# Side-chain replacements in a minibinder against a Polyangium STAS/SEC14 domain-containing protein

A lone arginine is the only charged residue at this site on the STAS/SEC14 domain-containing protein from Polyangium. Around it lie hydrophobic and uncharged polar side chains, mostly on helices. All structures and outcomes here were computed, and none came from an assay.

Target sequence: METSSDGFSHVGSHLIRFEPPDIVFCRPIGRISAADVRGVLDFNATIAKQIGRGTFYLGDSSQITGYSIASSLQLFQSSPMEYLRGTAIFGANFHQRTQNSAVLRAIRLLGQPMSRLPIETFPDEASARAWIDELRRKG

Starting binder, 77 residues: SDDDEDDEEDAKRNEKLIKKALKIFKKLLKAPKEERPKLYDEILKTLKKMKKPSKLSPKSQQLVFMIIVLSDKEKNQ

Predicted starting complex, target first:
Amino acid sequence: METSSDGFSHVGSHLIRFEPPDIVFCRPIGRISAADVRGVLDFNATIAKQIGRGTFYLGDSSQITGYSIASSLQLFQSSPMEYLRGTAIFGANFHQRTQNSAVLRAIRLLGQPMSRLPIETFPDEASARAWIDELRRKG
Amino acid sequence: SDDDEDDEEDAKRNEKLIKKALKIFKKLLKAPKEERPKLYDEILKTLKKMKKPSKLSPKSQQLVFMIIVLSDKEKNQ
């Protein structure tokens, strides 16, 4: 795993890193493509294999400028429960929250496997991390 | 045997509901901004009538996904 001088690896233009013991932190920058979603999920799966247990995804959405529909579809079709224990997103603006709600609604309506993954949004990083601590303690 | 016949009836019902939702989606695309939220709600109500939507074919699931996500996006335009 190659890291830059700021301690981050890259998936496209997006920043990602493993934070021991079990967090994958990601700060997407700019537009998110379907290939970017695949890369982020692959990074999570690689770390989960490396540590022998599932990870928590912690996402900073504050620098996202857009999502392609193809990226949302890629996420919809994924089955990350095998390597993710939870997903906490913070910093999302109103439009991002609206789109995220629509994708989650589709996932729930269609009974997709991802509907069983804990996913929550938060106003800030501290509250997102506190929620991950709660999930970690439970299991 | 009975499960297979129920699944075929569910699939036929679901196809009709998906076609109806697609027609409402096409109407939403042409509608004034003020009317789009009501049409979006009708799309969701129509799709919620499906039986066992997890058994839809992958192509049908993708179409339903696109209808929901695109109609939500267009109602906010």
């Amino acid at each position: 795993m190659e890291t830059s001088s700021d301690g981050f690896s890259h998936v496209g233009s997006h920043l990602i890193r493993f934070e021991p013991p079990d967090i994958v932190f990601c700060r997407p920058i700019g537009r998110i493509s379907a290939a970017d979603v695949r890369g982020v999920l692959d990074f999570n799966a690689t770390i989960a294999k490396q540590i022998g247990r599932g990870t928590f995804y912690l996402g900073d959405s504050s620098q996202i400028t857009g999502y392609s529909i193809a990226s949302s579809l890629q996420l919809f079709q994924s089955s990350p429960m095998e390597y993710l224990r939870g997903t906490a997103i913070f910093g999302a603006n109103f439009h991002q929250r609206t789109q995220n709600s629509a994708v989650l609604r589709a996932i729930r309506l269609l009974g997709q496997p991802m509907s069983r993954l804990p996913i929550e949004t938060f106003p800030d990083e501290a509250s997102a991390r506190a929620w991950i601590d709660e999930l970690r303690r439970k299991g | 045997s009975d499960d297979d016949e129920d699944d075929e009836e569910d699939a036929k019902r679901n196809e009709k509901l998906i076609k109806k939702a697609l027609k409402i989606f096409k109407k939403l695309l042409k509608a004034p901004k003020e009317e789009r939220p009501k049409l979006y709600d009708e799309i969701l109500k129509t799709l919620k009538k499906m039986k066992k939507p997890s058994k839809l074919s992958p192509k049908s699931q993708q179409l339903v996904f696109m209808i929901i996500v695109l109609s939500d996006k267009e109602k906010n335009q």

The binder initially met the target mainly through its third helix, with help from its second helix and the loop between them. Each design was built on the reference, meaning the best design up to that point, and compared with it.

## Design 1: Tyr40 to Asp, Ile68 to Tyr

In the binder's second helix, Tyr40 hydrogen-bonded to target Arg105, while Ile68 in the third rested on target Ala106. The predicted interface with Asp40 and Tyr68 was far worse than the reference's.

No reliable bound arrangement emerged. A tyrosine may have been too bulky opposite the alanine, but the two replacements could not be separated.

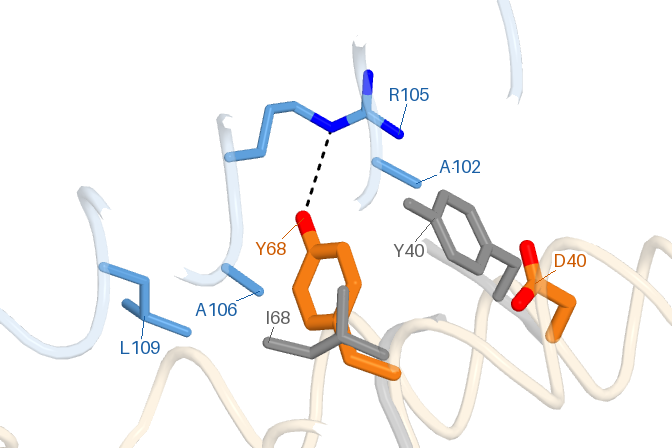
Binder Ile68 to Tyr and Tyr40 to Asp near target Arg105 and Ala106, with old side chains gray, new ones orange and target residues blue. These views use one predicted model apiece and draw its polar contacts as dashes; the discussion ignores those that don't recur across predictions.

## Design 2: Leu47 to Glu, Lys48 to Ile, Phe65 to Trp, Val69 to Tyr

Binder Leu47 and Lys48, in the second helix, grazed target Leu109. In the third, Phe65 lay against target Ser72, Leu73, Phe76, Val103 and Ala106, and binder Val69 shared the Val103 contact. The variant's predicted affinity came out far behind the reference's.

The complex could not be modelled with confidence. Enlarging two side chains a helical turn apart may have crowded the middle of the interface.

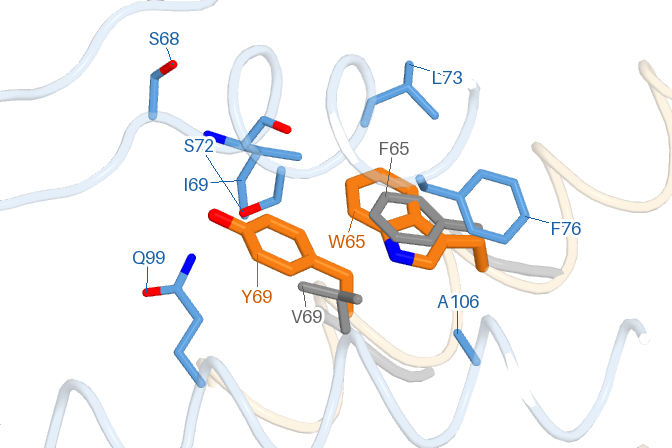
Binder Phe65 to Trp and Val69 to Tyr, laid onto the reference's pose near target Leu73, Phe76 and Gln99.

## Design 3: Met50 to Arg

Met50, in the binder's loop, only brushed target Leu109 and Leu110. With arginine there, what followed for predicted binding was a large impairment.

This single replacement left no trustworthy pose. Perhaps the charge had no partner beside the two leucines, or methionine had helped hold the loop in shape.

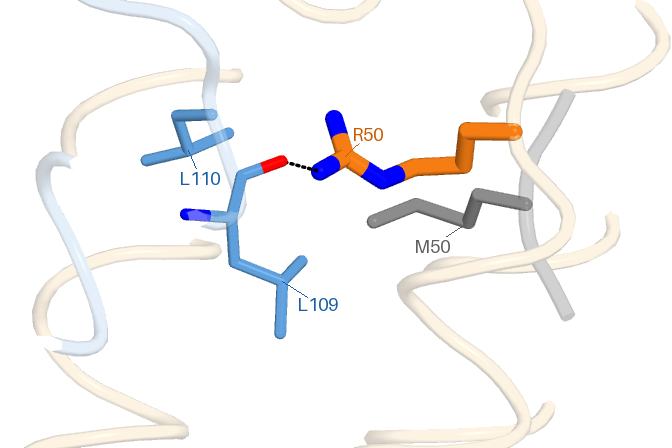
Binder Met50 to Arg beside target Leu109 and Leu110.

## Design 4: Phe65 to Leu, Ile68 to Tyr

Binder Phe65 spanned the patch around target Leu73 and Phe76, and binder Ile68 covered target Ala106. Replacing both gave a far poorer modelled interface than the reference's.

The binder's placement was again uncertain. Leucine offers less surface than phenylalanine, and Tyr68 had now appeared in two losing designs, though never alone.

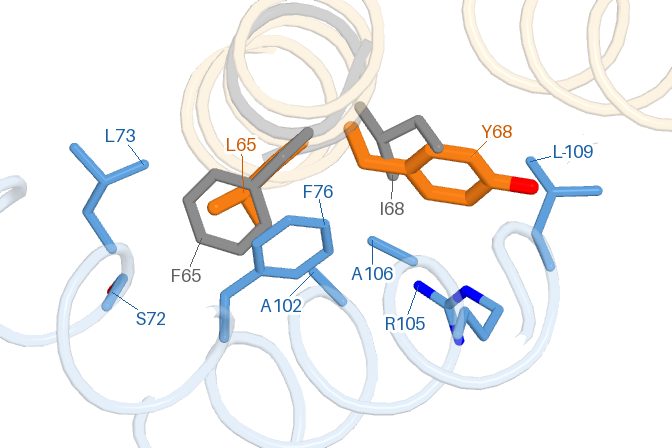
Binder Phe65 to Leu and Ile68 to Tyr near target Leu73, Phe76 and Ala106.

## Design 5: Met66 to Leu, Asp72 to Ser

On the binder's third helix, Met66 leaned on target Ile69 and Asp72 on target Ala102. In predicted affinity the variant came out ahead, and it became the reference.

Leu66 only skimmed target Ile69, the new serine lightly touched target Thr98 and Ala102, and binder Phe65 lost target Ala106. These lighter contacts did not explain the gain. Removing a carboxylate from beside a nonpolar alanine may have helped.

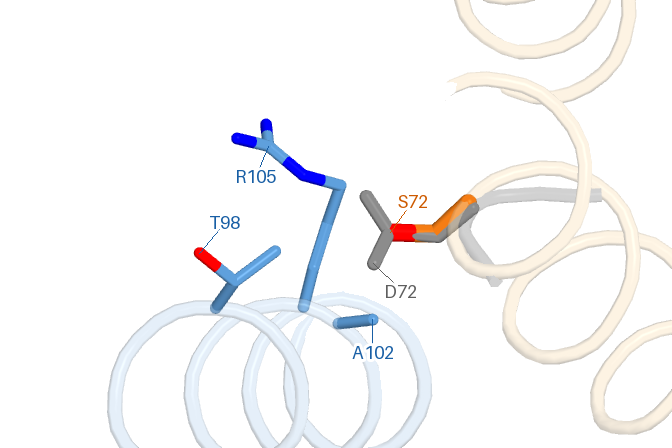
Binder Asp72 to Ser near target Thr98, Ala102 and Arg105.

## Design 6: Tyr40 to Phe, Met50 to Val, Leu56 to Met, Ser72 to Thr

All four binder residues made only glancing contacts: Tyr40 with target Arg105, the loop's Met50 with Leu109 and Leu110, its Leu56 with Leu110, and Ser72 with Thr98 and Ala102. The computed effect on binding was a steep decline.

Phe40 settled against target Arg105 and Thr72 against Ala102, while Met56 stayed marginal. Binder Lys48, Phe65 and Ile68 also gained contacts. However, Val50 had no lasting contact and binder Gln61 came off target Leu110, suggesting that coverage of this leucine mattered more than the additions.

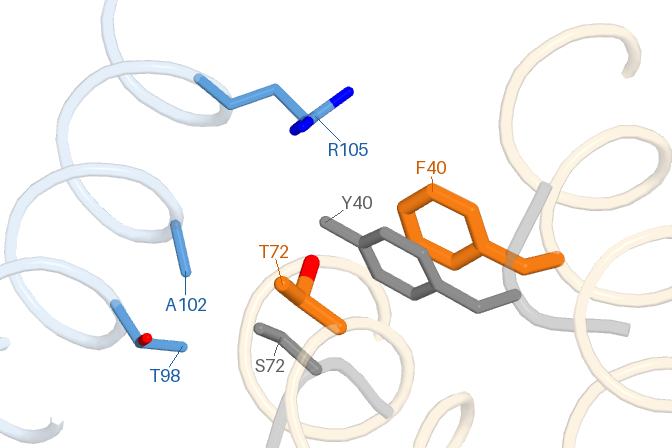
Binder Ser72 to Thr and Tyr40 to Phe near target Thr98, Ala102 and Arg105.

## Design 7: Glu74 to Val

Glu74, late in the binder's third helix, had no persistent contact with the target. The predicted interface with valine was about equal to the reference's.

Valine did not engage the target either, which probably explained the indifference. The reference kept Glu74.

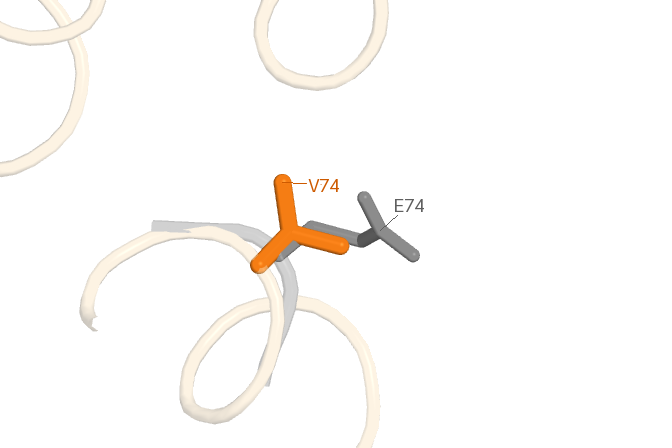
Binder Glu74 to Val, with no target residue close enough to be drawn.

## Design 8: Leu44 to Trp, Gln61 to Leu, Phe65 to Met, Ile68 to Thr

Binder Leu44, in the second helix, lay along target Arg105, and Gln61, in the third, touched Leu110 and hydrogen-bonded to Gln112. Binder Phe65 contacted target Ser72, Leu73, Phe76 and Val103, and Ile68 met Ala106. Expected affinity fell far behind the reference's.

Trp44 added target Leu109, Leu61 added Phe76 but could not keep the hydrogen bond, and binder Ser54 reached target Gly111. Meanwhile Met65 retained only Leu73 and Phe76, and Thr68 scarcely reached Ala106. Gains at the edges apparently could not offset a thinner hydrophobic center.

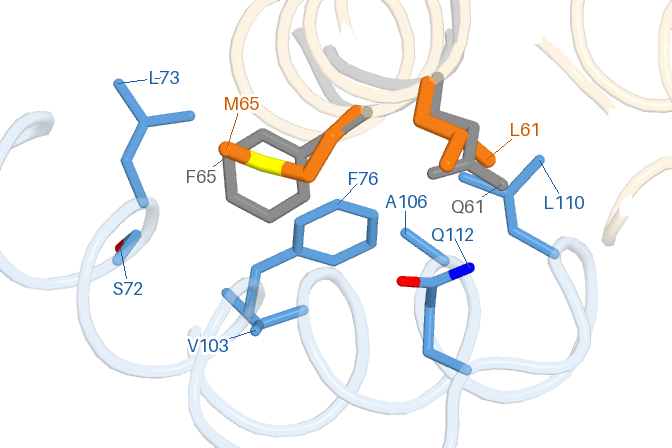
Binder Phe65 to Met and Gln61 to Leu near target Leu73, Phe76, Leu110 and Gln112.

## Design 9: Tyr40 to Asn, Leu44 to Glu, Gln62 to Ile, Leu66 to Tyr

Binder Tyr40 brushed target Arg105, and Leu44 rested against it. On the binder's third helix, Gln62 contacted target Leu73 and Leu66 grazed target Ile69. Predicted binding improved, and all four replacements entered the reference.

Glu44 formed a salt bridge with Arg105 while still lying against it, and Tyr66 made fuller contact with target Ile69. Asn40 no longer engaged the target, and Ile62 only skimmed Leu73 and Gln77. Binder Val69 gained target Ile69 and Ala102, and binder Ser72 hydrogen-bonded to Arg105. Charge pairing and better hydrophobic coverage were plausible causes, though neither was isolated.

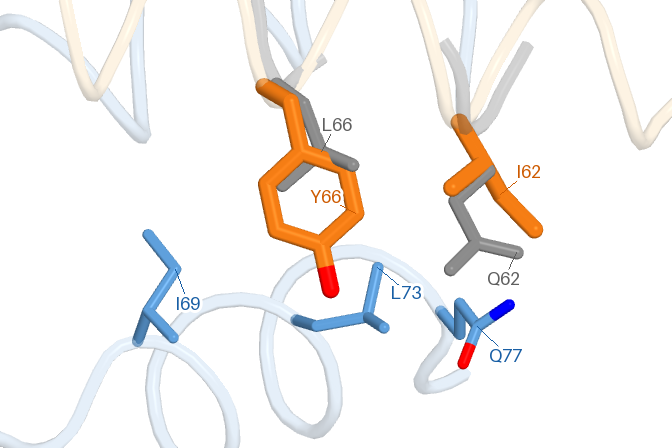
Binder Gln62 to Ile and Leu66 to Tyr near target Ile69, Leu73 and Gln77.

## Design 10: Pro53 to Ile, Val69 to Leu

Pro53, in the binder's loop, sat against target Leu109, while binder Val69 nestled among target Ile69, Ala102 and Val103. The modelled interface was far worse after these replacements.

Ile53 shifted to target Leu110, which binder Gln61 lost. Leu69 traded all three nonpolar partners for the polar target Gln99. Leucine's shape may have fitted poorly, and losing proline may have loosened the loop.

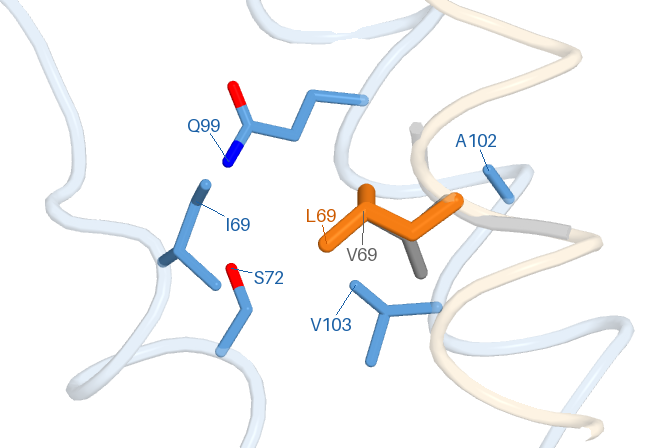
Binder Val69 to Leu near target Ile69, Gln99, Ala102 and Val103.

## Design 11: Lys48 to Leu, Phe65 to Trp

Binder Lys48 was just within reach of target Leu109, and Phe65 covered target Ser72, Leu73, Phe76 and Val103. The variant trailed the reference by a wide margin in predicted affinity.

Leu48 remained peripheral, and Trp65 exchanged target Val103 for Ile69. Binder Val69 lost target Ile69 and Ala102, and Glu44 lost its packing against Arg105. The larger ring may have pushed its neighbors out of position.

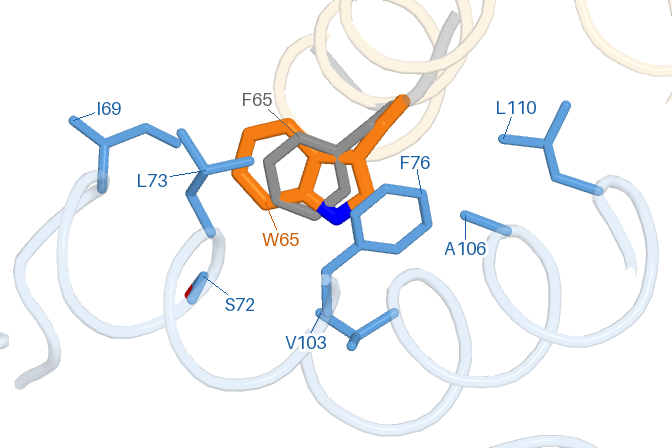
Binder Phe65 to Trp near target Ile69, Ser72, Leu73, Phe76 and Val103.

## Design 12: Lys48 to Thr, Lys75 to His

Binder Lys48 grazed target Leu109, whereas Lys75, late in the third helix, made no regular contact. The predicted result was weaker binding.

The new residues behaved much like the old. Binder Asn76 picked up target Thr98 and binder Val69 lost target Ala102, but the contacts offered no clear explanation.

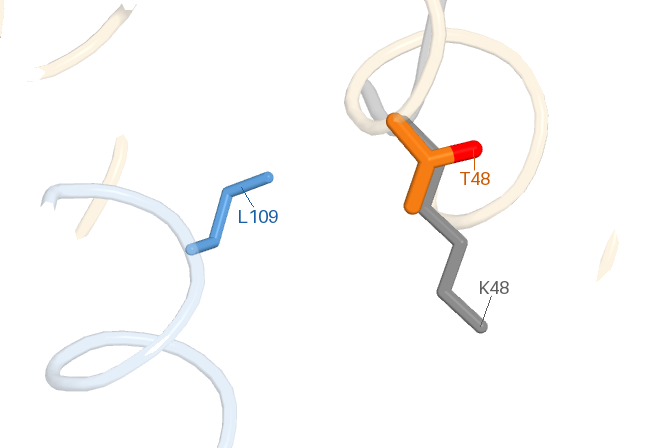
Binder Lys48 to Thr beside target Leu109.

## Design 13: Glu44 to Leu, Leu56 to Trp, Gln61 to Glu, Ile68 to Ala

Binder Glu44 held the salt bridge to target Arg105, Leu56 and Gln61 touched target Leu110 (the former faintly), and Ile68 covered target Ala102 and Ala106. The predicted interface fell far short of the reference's.

No dependable pose was found. The replacements removed the bridging carboxylate, shrank a central side chain and put bulk and negative charge near Leu110, any of which could have contributed.

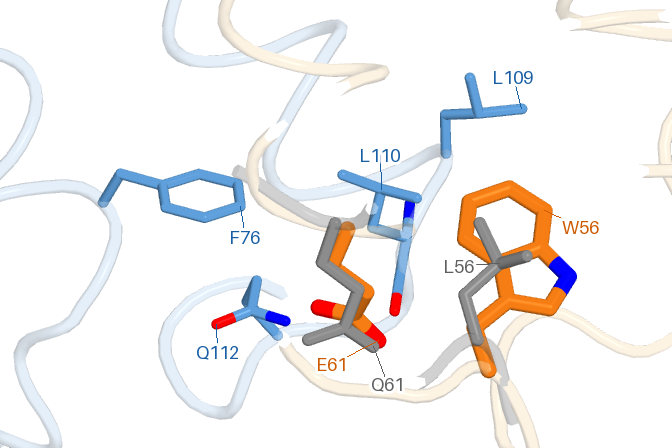
Binder Gln61 to Glu and Leu56 to Trp, laid onto the reference's pose near target Phe76, Leu109, Leu110 and Gln112.

## Design 14: Pro53 to Leu, Val64 to Thr, Tyr66 to His, Val69 to Pro

Binder Pro53 contacted target Leu109, and Val64, in the third helix, contacted Leu110. Binder Tyr66 and Val69 shared target Ile69, with the valine also meeting Ala102 and Val103. Computed affinity came out far behind.

The model gave no convincing complex. Proline may have distorted the third helix, while threonine and histidine made two hydrophobic contact points more polar.

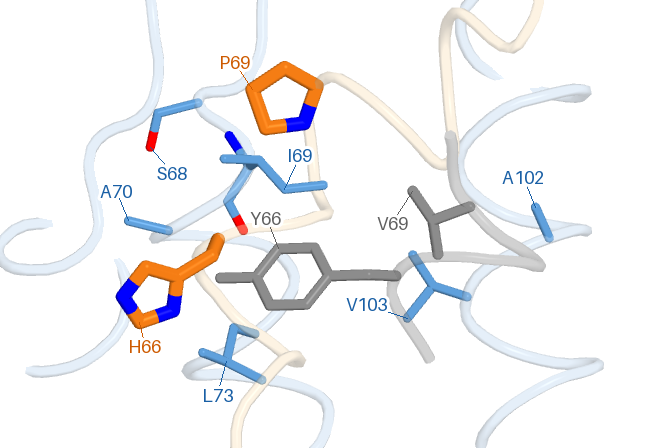
Binder Tyr66 to His and Val69 to Pro, laid onto the reference's pose near target Ile69, Ala102 and Val103.

## Design 15: Met50 to Arg

In this reference, binder Met50 brushed only target Leu109. Arginine brought a severe loss of predicted binding.

As in design 3, no reliable pose remained. The same result in two backgrounds suggested that this position mattered more than its faint contact implied.

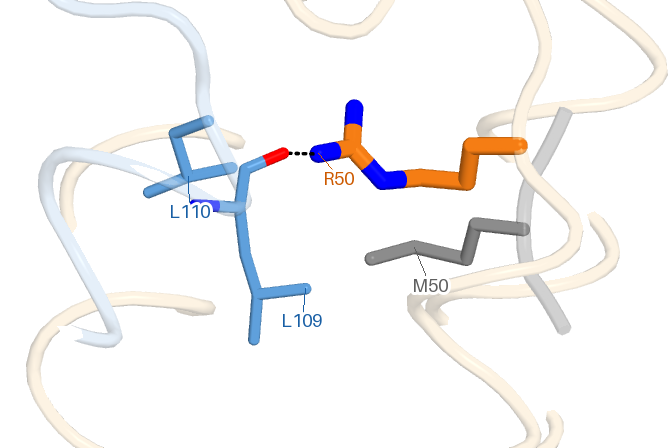
Binder Met50 to Arg near target Leu109 and Leu110.

## Design 16: Gln61 to Lys

Binder Gln61 now rested on target Leu110 without its earlier hydrogen bond. The predicted interface with lysine was better, and this design became the reference.

Lys61 lay against target Phe76 and Leu110 and hydrogen-bonded to both Gln112 and the backbone of Leu110. Binder Phe65 gained target Ile69, although binder Ser72 lost its bond to Arg105. Lysine probably suited the spot because its hydrocarbon stem covered nonpolar surface while its tip donated hydrogen bonds, which neither leucine nor glutamate could do.

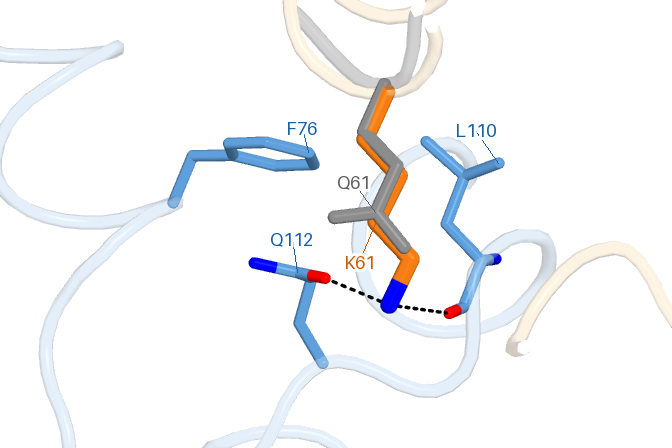
Binder Gln61 to Lys near target Phe76, Leu110 and Gln112.

## Design 17: Ile68 to Leu, Val69 to Phe

Binder Ile68 covered target Ala102 and Ala106, and binder Val69 touched target Ile69, Ala102 and Val103. The variant's predicted affinity came out behind the reference's.

Leu68 kept only Ala106, while Phe69 contacted target Ile69, Ser72, Gln99 and Val103. Binder Leu70 gained target Ile69 as Phe65 lost it. Both replaced positions had let go of Ala102, suggesting that the original beta-branched pair fitted this surface better.

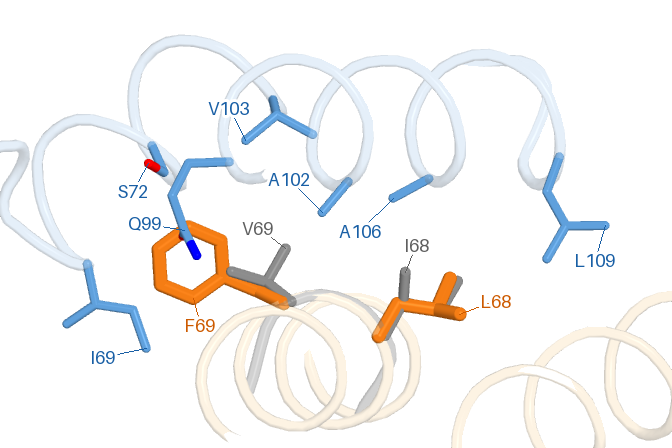
Binder Val69 to Phe and Ile68 to Leu near target Ile69, Gln99, Ala102, Val103 and Ala106.

## The resulting binder and what the target wanted

Design 16 was the best overall, with a confidently modelled interface and far better predicted binding than the start. It carried Tyr40 to Asn, Leu44 to Glu, Gln61 to Lys, Gln62 to Ile, Met66 to Tyr (by way of Leu) and Asp72 to Ser.

Final sequence: SDDDEDDEEDAKRNEKLIKKALKIFKKLLKAPKEERPKLNDEIEKTLKKMKKPSKLSPKSKILVFYIIVLSSKEKNQ

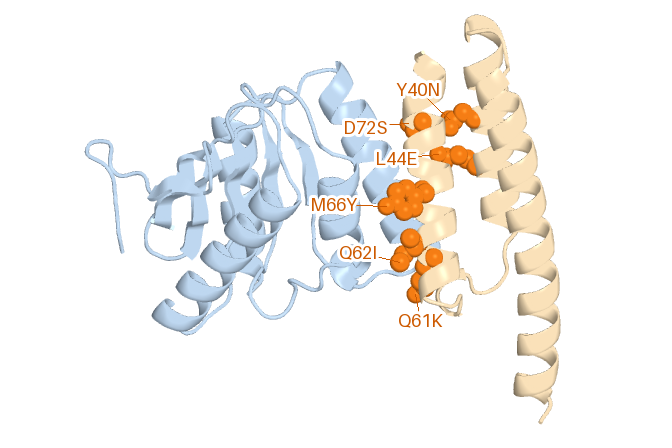
The final complex, with the target pale blue, the binder pale orange and side chains that differ from the start as orange spheres.

The predictions favored a closely fitted hydrophobic face on the binder's third helix. Phe65 covered target Ile69, Ser72, Leu73 and Phe76, with aromatic Tyr66 also on Ile69. Beta-branched binder Ile68 and Val69 covered target Ala102, Val103 and Ala106, while binder Pro53 and Val64 met target Leu109 and Leu110, respectively.

Around that face, the predictions favored charged side chains with specific partners: an acid at binder position 44 for target Arg105, and a long hydrogen-bond donor at position 61 for target Gln112 and the Leu110 backbone. Of the retained replacements, only Lys61 was tested alone.

The clearest thing to avoid was arginine at binder position 50. Every design that altered binder Pro53, Phe65, Ile68 or Val69 also lost predicted binding, though always alongside other replacements, so the predictions favored keeping both the size and the shape of those side chains.